# Designing a minibinder against a TfoX N-terminal domain-containing protein

The target is a TfoX N-terminal domain-containing protein from Enterobacterales.

Target sequence: MPVYDELTQYILDQIAPLGRFAVRRMFGCTALFHDGLMVLLIDPAGRLFLKTDADSLSRFTAAGCEPFTYTRRGADGTMKAVALSFYTLPDALLEDQEALIAWVRSAIDAAKRADHGKKRAARPPRPAAG

Starting binder: QLRTYFSPATAIYIHHKFRKEVGRSGSPEQFLEFLREYARENRYDEDALRRAMIEFFEKKAKRARRKGRPDAGLLAAFAAELQ

Predicted structure:
């Protein structure tokens, strides 16, 4: 069986009522996928980030949550900061499994809405497998 | 170089692990011993980990006092033991 770090396994156990999650390394983070859609990131410091979209964003910003950014090498060889539609979650959720599940469900819904929009507009090139 | 920052999520996990392995009645002194062993096993900087757990317990104690909860004093004792 794959060995995940203890924090990642703890989070998987807490959100298990939502179904199965796949775990991959993405953006320098541990990324959790539900039905093939990325919904939660855990950075090397153990901060958690949830997928957001236009419908869900205001509750994150109202709570003082901050966006996820990472650095990647651009085409010109320089390092560039890139923002994803993922935001930190309020600390209180980390001690309330029921609330955590509700917010992760909202992130799943946000990921589904974003995916539907991409299929309507045009299929983007798929990134290389990581 | 040893990791010098531990997130609130990590602190919550460590506390959860302590309560599961030692029990909900575990003492502040038992938590300090647990934390030292945890730091050693994972090759974490013990001082950095203690600071993260102090912050965790102080925040919990403050919240418990605001809500009038009876465990506020015990939570503060956990933070004090780690000083």
């Amino acid at each position: 069986m794959p060995v995940y770090d203890e924090l990642t396994q703890y989070i998987l156990d807490q959100i298990a009522p939502l179904g199965r999650f796949a775990v991959r390394r993405m953006f320098g983070c541990t990324a959790l996928f539900h039905d093939g859609l990325m919904v939660l990131l855990i950075d090397p410091a153990g901060r958690l980030f949830l997928k957001t979209d236009a419908d869900s964003l205001s509750r994150f910003t109202a709570a003082g949550c901050e966006p996820f950014t990472y650095t990647r090498r651009g085409a010109d060889g320089t390092m560039k900061a890139v923002a994803l539609s993922f935001y930190t979650l309020p600390d209180a959720l980390l001690e309330d499994q029921e609330a955590l599940i509700a917010w992760v469900r909202s992130a799943i819904d946000a990921a589904k809405r974003a995916d539907h929009g991409k299929k309507r507009a045009a299929r983007p090139p798929r990134p290389a497998a990581g | 170089q040893l990791r010098t920052y531990f997130s609130p999520a990590t602190a919550i996990y460590i506390h959860h692990k302590f309560r599961k392995e030692v029990g909900r009645s575990g003492s502040p002194e038992q938590f300090l011993e647990f934390l030292r062993e945890y730091a050693r096993e994972n090759r974490y900087d013990e001082d950095a980990l203690r600071r993260a757990m102090i912050e965790f317990f102080e925040k919990k104690a403050k919240r418990a006092r605001r809500k009038g909860r009876p465990d506020a004093g015990l939570l503060a004792a956990f933070a004090a033991e780690l000083q």

All structures here are computed, so every effect on binding is a prediction rather than a measurement.

## 1. P8K and Y13H

Both mutations lie in binder helix 1. Pro8 rests against target Asp91, while Tyr13 hydrogen-bonds to target Glu6 and packs against Glu6 and Tyr10. The model says the pair greatly weakens the interface.

No reliable bound arrangement emerges. The shorter histidine may fail to reproduce tyrosine's contacts, but either mutation could be responsible. The starting binder remains the current lead.

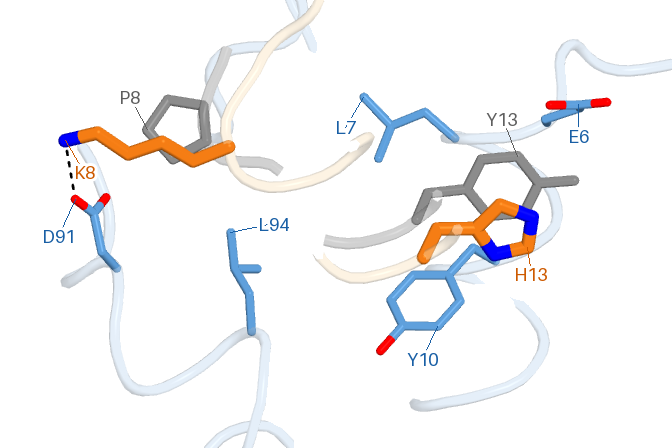
Y13H and P8K near target Glu6, Tyr10 and Asp91, with old side chains gray, new ones orange and target residues blue. Only one of the repeated predictions is pictured each time, with dashes for its possible hydrogen bonds; the text counts only contacts that most of the models share.

## 2. Y38K and R63K

Binder Tyr38, in helix 2, hydrogen-bonds to target Glu6; binder Arg63, in helix 3, grazes target Ala92. This variant is predicted to bind worse.

Its placement is uncertain. Lysine could in principle pair with Glu6, but a flexible chain may substitute poorly for a rigid ring.

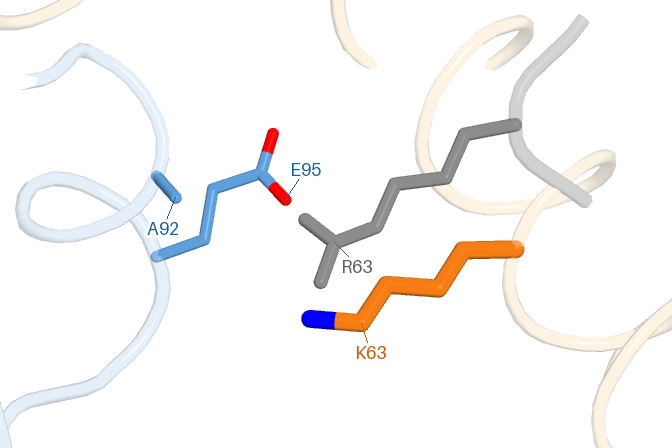
R63K beside target Ala92 and Glu95.

## 3. R3K and A9K

Arg3, in the binder's opening loop, touches target Ala45 and hydrogen-bonds to its backbone. Ala9, in binder helix 1, sits against target Leu7 and Leu48. There is reason to expect much weaker binding from these mutations.

The model finds no convincing complex. A long, charged lysine plausibly fits badly against two leucines, though R3K may contribute.

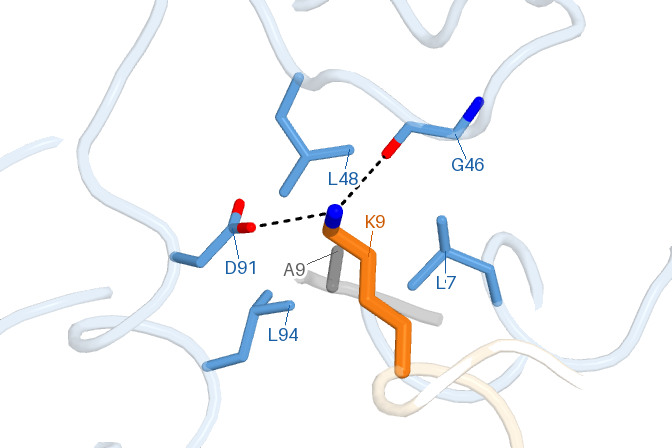
A9K among target Leu7, Leu48 and Leu94.

## 4. E21R

Glu21, in binder helix 1, has no consistent contact with the target. The model says E21R weakens the interface.

The candidate cannot be placed confidently, and direct contacts do not explain the cost of this charge reversal.

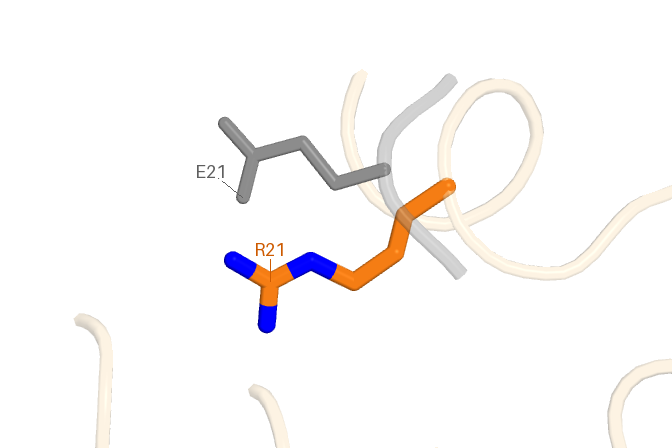
E21R, with no target residue close enough to draw.

## 5. K17R and L74E

Binder Lys17, in helix 1, brushes target Glu6, while binder Leu74, in helix 4, makes no lasting target contact. The variant probably binds worse, according to the model.

No dependable pose results. Replacing leucine with a charged residue might disturb the binder's own packing, but that effect is not isolated.

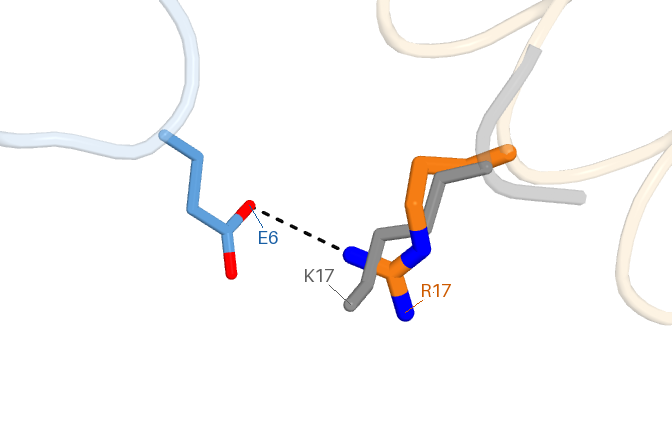
K17R beside target Glu6.

## 6. P8Y

Pro8, at the start of binder helix 1, rests against target Asp91. There is reason to expect that P8Y makes binding stronger, and this candidate becomes the current lead.

Tyr8 keeps that contact, packs against target Glu95 and hydrogen-bonds to it. The ring and hydroxyl likely suit this acidic patch by offering both surface and a hydrogen-bond donor. Elsewhere, binder Ile12 reaches target Tyr10, and binder Lys59 forms a salt bridge with target Asp91. Binder Arg3 and Ala9 stop packing against target Ala45 and Leu48, respectively.

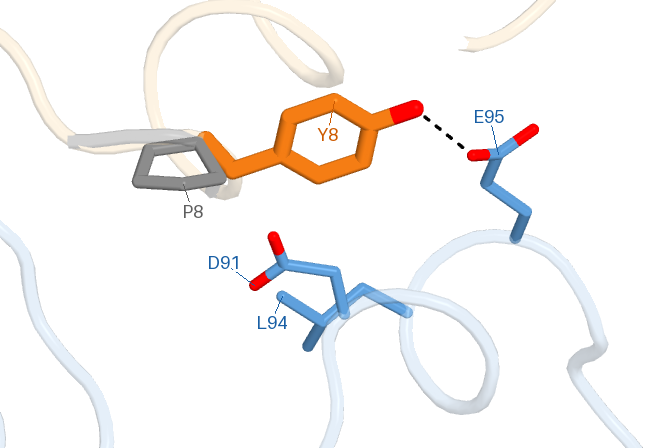
P8Y beside target Asp91, Leu94 and Glu95.

## 7. E81F

Glu81, in binder helix 4, has no regular partner on the target. The model says E81F leaves the interface essentially intact.

Phe81 finds no partner either, which probably explains the indifference. The mutation is not carried forward.

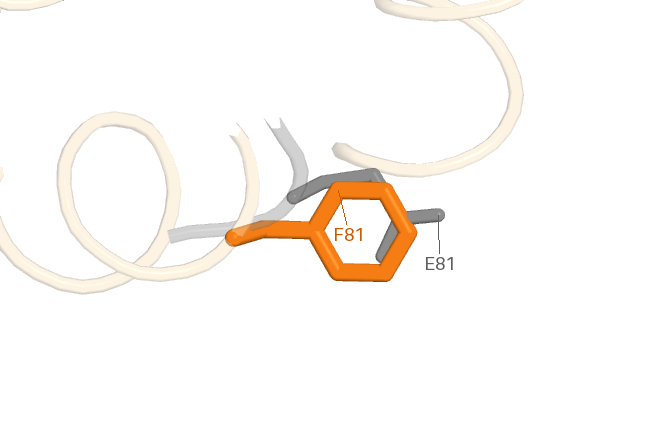
E81F, with no target residue within drawing range.

## 8. N42H and K60A

Binder Asn42, in helix 2, makes no stable target contact, whereas binder Lys60, in helix 3, forms a salt bridge with target Glu95. The variant is predicted to bind better, and both mutations join P8Y in the current lead.

His42 only grazes target Glu6, and Ala60 only grazes Glu95. The salt bridge thus appears dispensable, but these faint contacts neither explain the gain nor show which mutation supplies it.

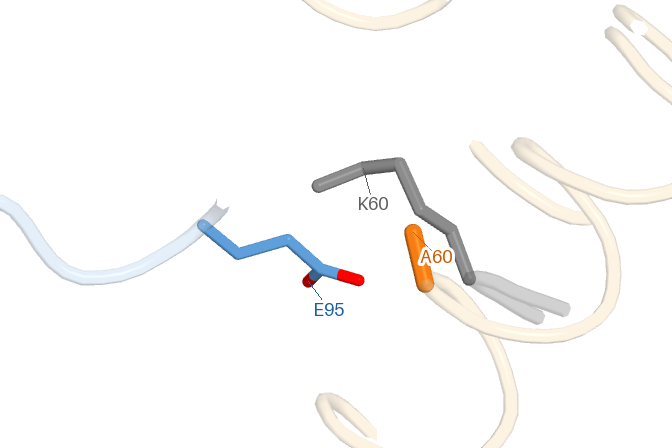
K60A beside target Glu95.

## 9. E21R

In the current lead, binder Glu21 still lacks a steady target contact. There is reason to expect that E21R makes binding much weaker here.

Arg21 lacks one too. Since the mutation is unfavorable in two backgrounds, an indirect effect on the binder's fold or charge distribution seems plausible.

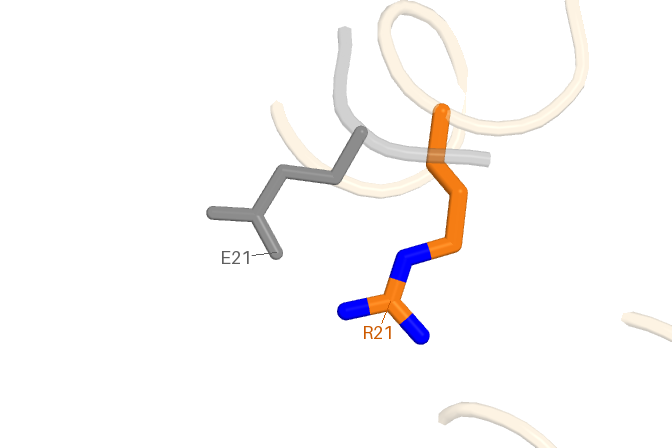
E21R, with no target residue near enough to show.

## 10. F6L and A60L

Binder Phe6, in the opening loop, lightly touches target Ala45, as binder Ala60 does target Glu95. The model says the pair strengthens the interface, and both enter the current lead.

Leu6 has no steady target contact, while Leu60 packs against Glu95, perhaps using the nonpolar stem of that glutamate. Binder Arg3, Thr10 and His42 now meet target Val3, and binder Ser7 gives up its hydrogen bonding to target Ala45. This suggests a shift in the binder's seating, which cannot be credited to either mutation alone.

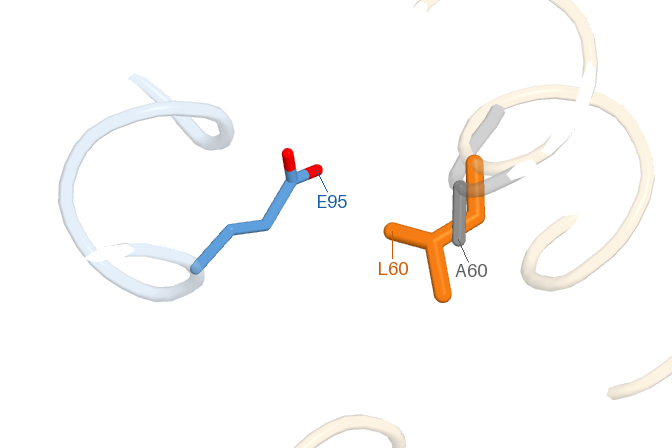
A60L beside target Glu95.

## 11. Y5L and R63K

Binder Tyr5, in the opening loop, lies against target Ala45. Binder Arg63 now packs against target Ala92 and Glu95, forming a salt bridge with the latter. This variant is expected to bind far worse.

Lys63 keeps the bridge without the packing, and Leu5 scarcely reaches Ala45. Binder Ser7 regains a hydrogen bond to Ala45 and binder Ala9 meets target Leu94, but binder Arg3, Thr10 and Tyr44 leave target Val3. Preserving charge apparently cannot make up for lost packing.

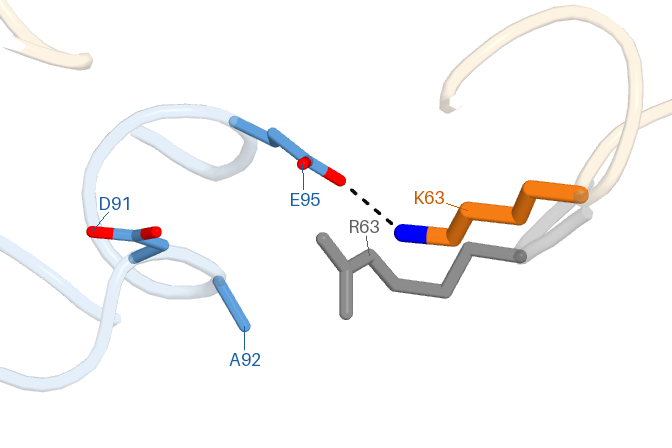
R63K near target Asp91, Ala92 and Glu95.

## 12. R3D and Y5R

In the binder's opening loop, Arg3 contacts target Val3 and Tyr5 contacts target Ala45. There is reason to expect much weaker binding from this pair.

Neither replacement holds a target contact. Binder Thr10 also loses Val3, and binder Arg63 loses target Ala92. Short, charged aspartate seems ill suited to covering valine, and arginine may lack the nonpolar face that tyrosine offers alanine.

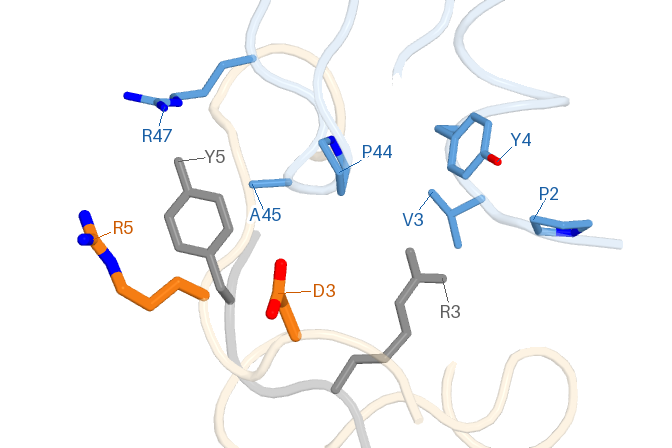
Y5R and R3D near target Val3, Pro44 and Ala45.

## 13. Y38L and Y44L

Binder Tyr38 and Tyr44, the latter in the loop after helix 2, both lean on target Val3 in the current lead. The model says the leucines greatly weaken the interface.

Leu38 loses steady contact and Leu44 barely reaches Val3. Binder His42 picks up target Pro2 and a hydrogen bond to the Val3 backbone, but binder Arg3 and Thr10 lose that valine. Hydrophobicity alone seems insufficient without the rings' reach.

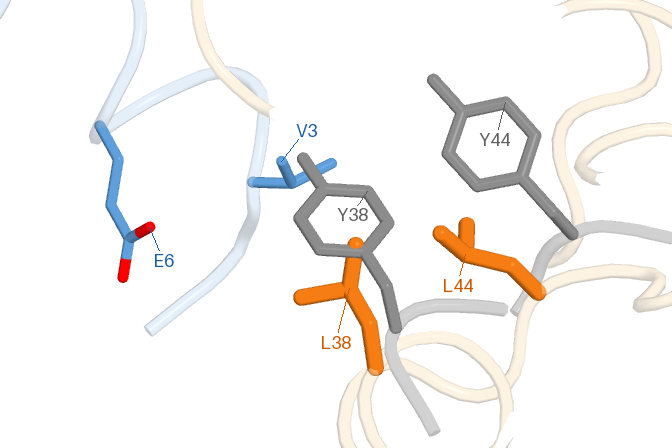
Y44L and Y38L near target Val3 and Glu6.

## 14. H16G and Y38L

His16, in binder helix 1, packs against target Tyr10, and binder Tyr38 against target Val3. The variant probably binds far worse, by the model's account.

No trustworthy pose is found. Glycine removes the ring and tends to destabilize helices, although Y38L may share the blame.

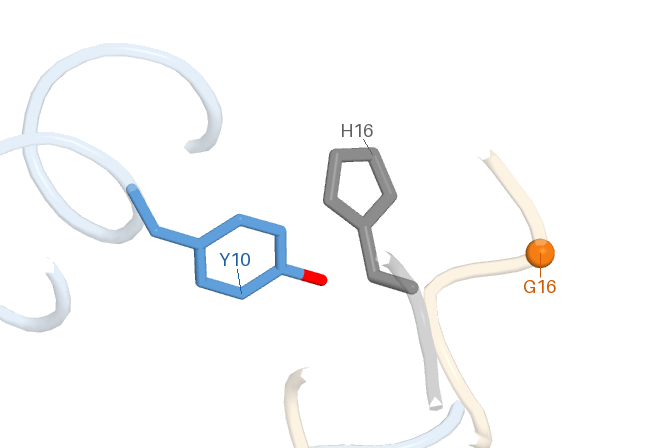
H16G near target Tyr10, with the variant laid onto the current lead's pose.

## 15. Y8H and Y38H

Binder Tyr8 now spans target Asp91, Leu94 and Glu95, hydrogen-bonding to the last; binder Tyr38 contacts target Val3. There is reason to expect that the histidines make binding much weaker.

The bound arrangement is unresolved. Smaller, more polar rings may serve one or both sites poorly.

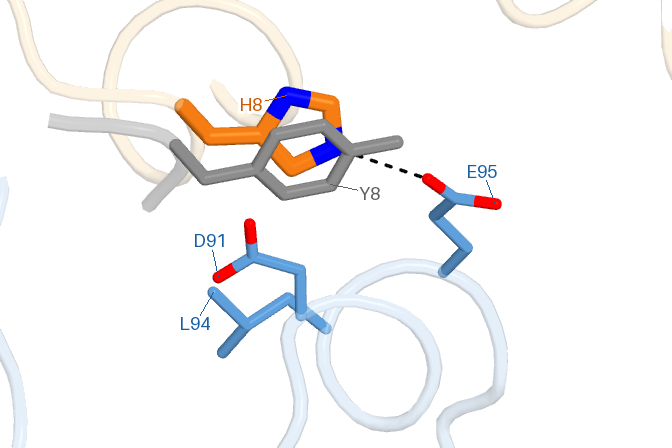
Y8H beside target Asp91, Leu94 and Glu95.

## 16. Y13F and Y44M

Binder Tyr13 packs against target Glu6 and Tyr10 and hydrogen-bonds to Glu6, while binder Tyr44 touches target Val3. The model says these mutations weaken the interface.

Phe13 retains the packing but lacks the hydroxyl, and binder Tyr38 bonds to Glu6 instead. Met44 only skims Val3, binder Arg3 and Thr10 lose it, and binder Arg63 loses target Ala92. The missing hydroxyl, the looser packing or both could account for the decline.

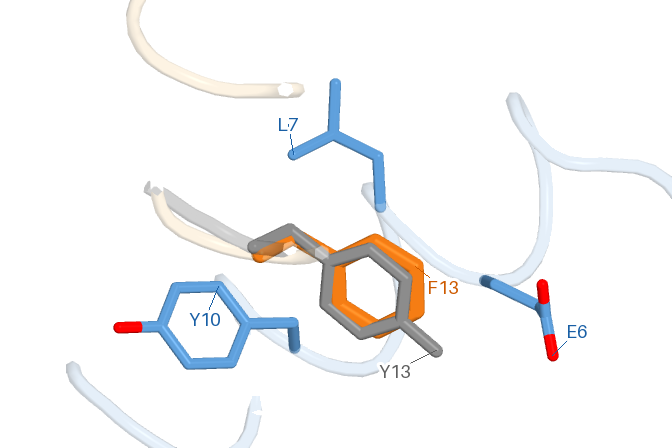
Y13F near target Glu6, Leu7 and Tyr10.

## 17. T10N and Y44W

Binder Thr10, in helix 1, and binder Tyr44 both sit against target Val3. This variant is predicted to bind far worse.

Asn10 merely brushes target Leu7, Ala45 and Gly46, Trp44 holds no target contact, and binder Arg3 and His42 lose Val3. Asparagine lacks threonine's methyl group, and tryptophan may be too bulky to take tyrosine's place.

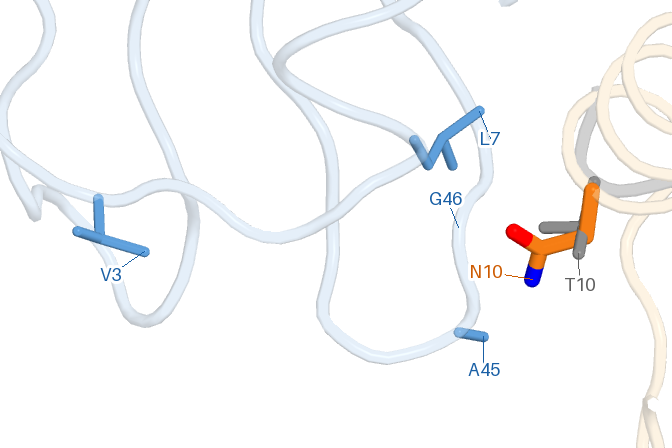
T10N near target Val3, Leu7, Ala45 and Gly46.

## 18. Y8H and I12Y

Binder Tyr8 covers target Asp91, Leu94 and Glu95; one helical turn along, binder Ile12 contacts target Tyr10, Leu94 and Glu95. There is reason to expect weaker binding from this pair.

His8 keeps only Asp91, forfeiting the hydrogen bond to Glu95, and Tyr12 loses target Tyr10. Binder Ala9 regains target Leu48, but binder Arg3, Thr10 and His42 leave target Val3. Shrinking one side chain while enlarging its neighbor may tilt the binder.

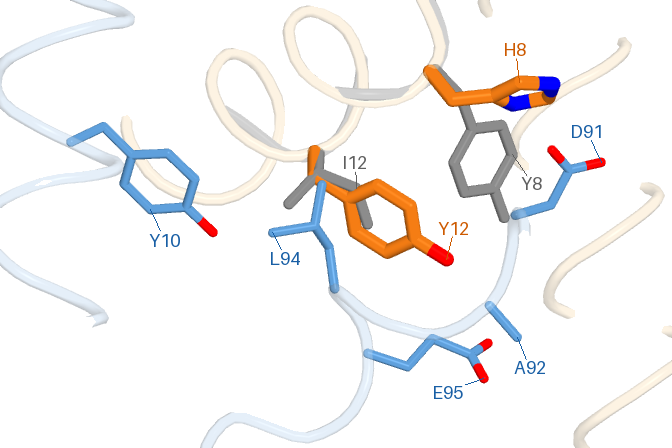
I12Y and Y8H near target Tyr10, Asp91, Leu94 and Glu95.

## What the predictions favor

The best design is candidate 10, which carries F6L, P8Y, N42H and K60L relative to the start. Its interface is modeled with confidence, and its predicted binding is far better than the starting binder's.

Final binder: QLRTYLSYATAIYIHHKFRKEVGRSGSPEQFLEFLREYAREHRYDEDALRRAMIEFFEKLAKRARRKGRPDAGLLAAFAAELQ

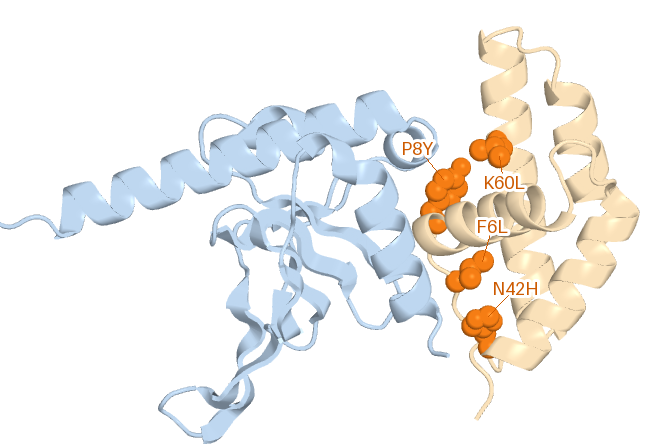
The final complex, with the target pale blue, the binder pale orange and side chains that differ from the start as orange spheres.

The predictions favor an interface built on binder helix 1. The clearest evidence is for tyrosine at position 8, which reaches across target Asp91, Leu94 and Glu95 and adds a hydrogen bond. Paired mutations suggest, less firmly, that the binder should keep small Ala9 against target Leu7, branched Ile12 against target Tyr10 and Leu94, the Tyr13 hydroxyl for target Glu6, and the His16 ring against target Tyr10.

Around this helix, the favored design surrounds target Val3 with binder Arg3, Thr10, Tyr38, His42 and Tyr44, and covers target Ala45 with binder Tyr5. Binder Lys17, Lys59 and Arg63 pair with target Glu6, Asp91 and Glu95, respectively, while binder position 60 can trade its charge for leucine packing.

The predictions argue against arginine at binder position 21, despite its lack of target contact. More tentatively, they discourage a bulky charge at position 9, glycine at position 16, and swapping the interface tyrosines for side chains of different reach or polarity.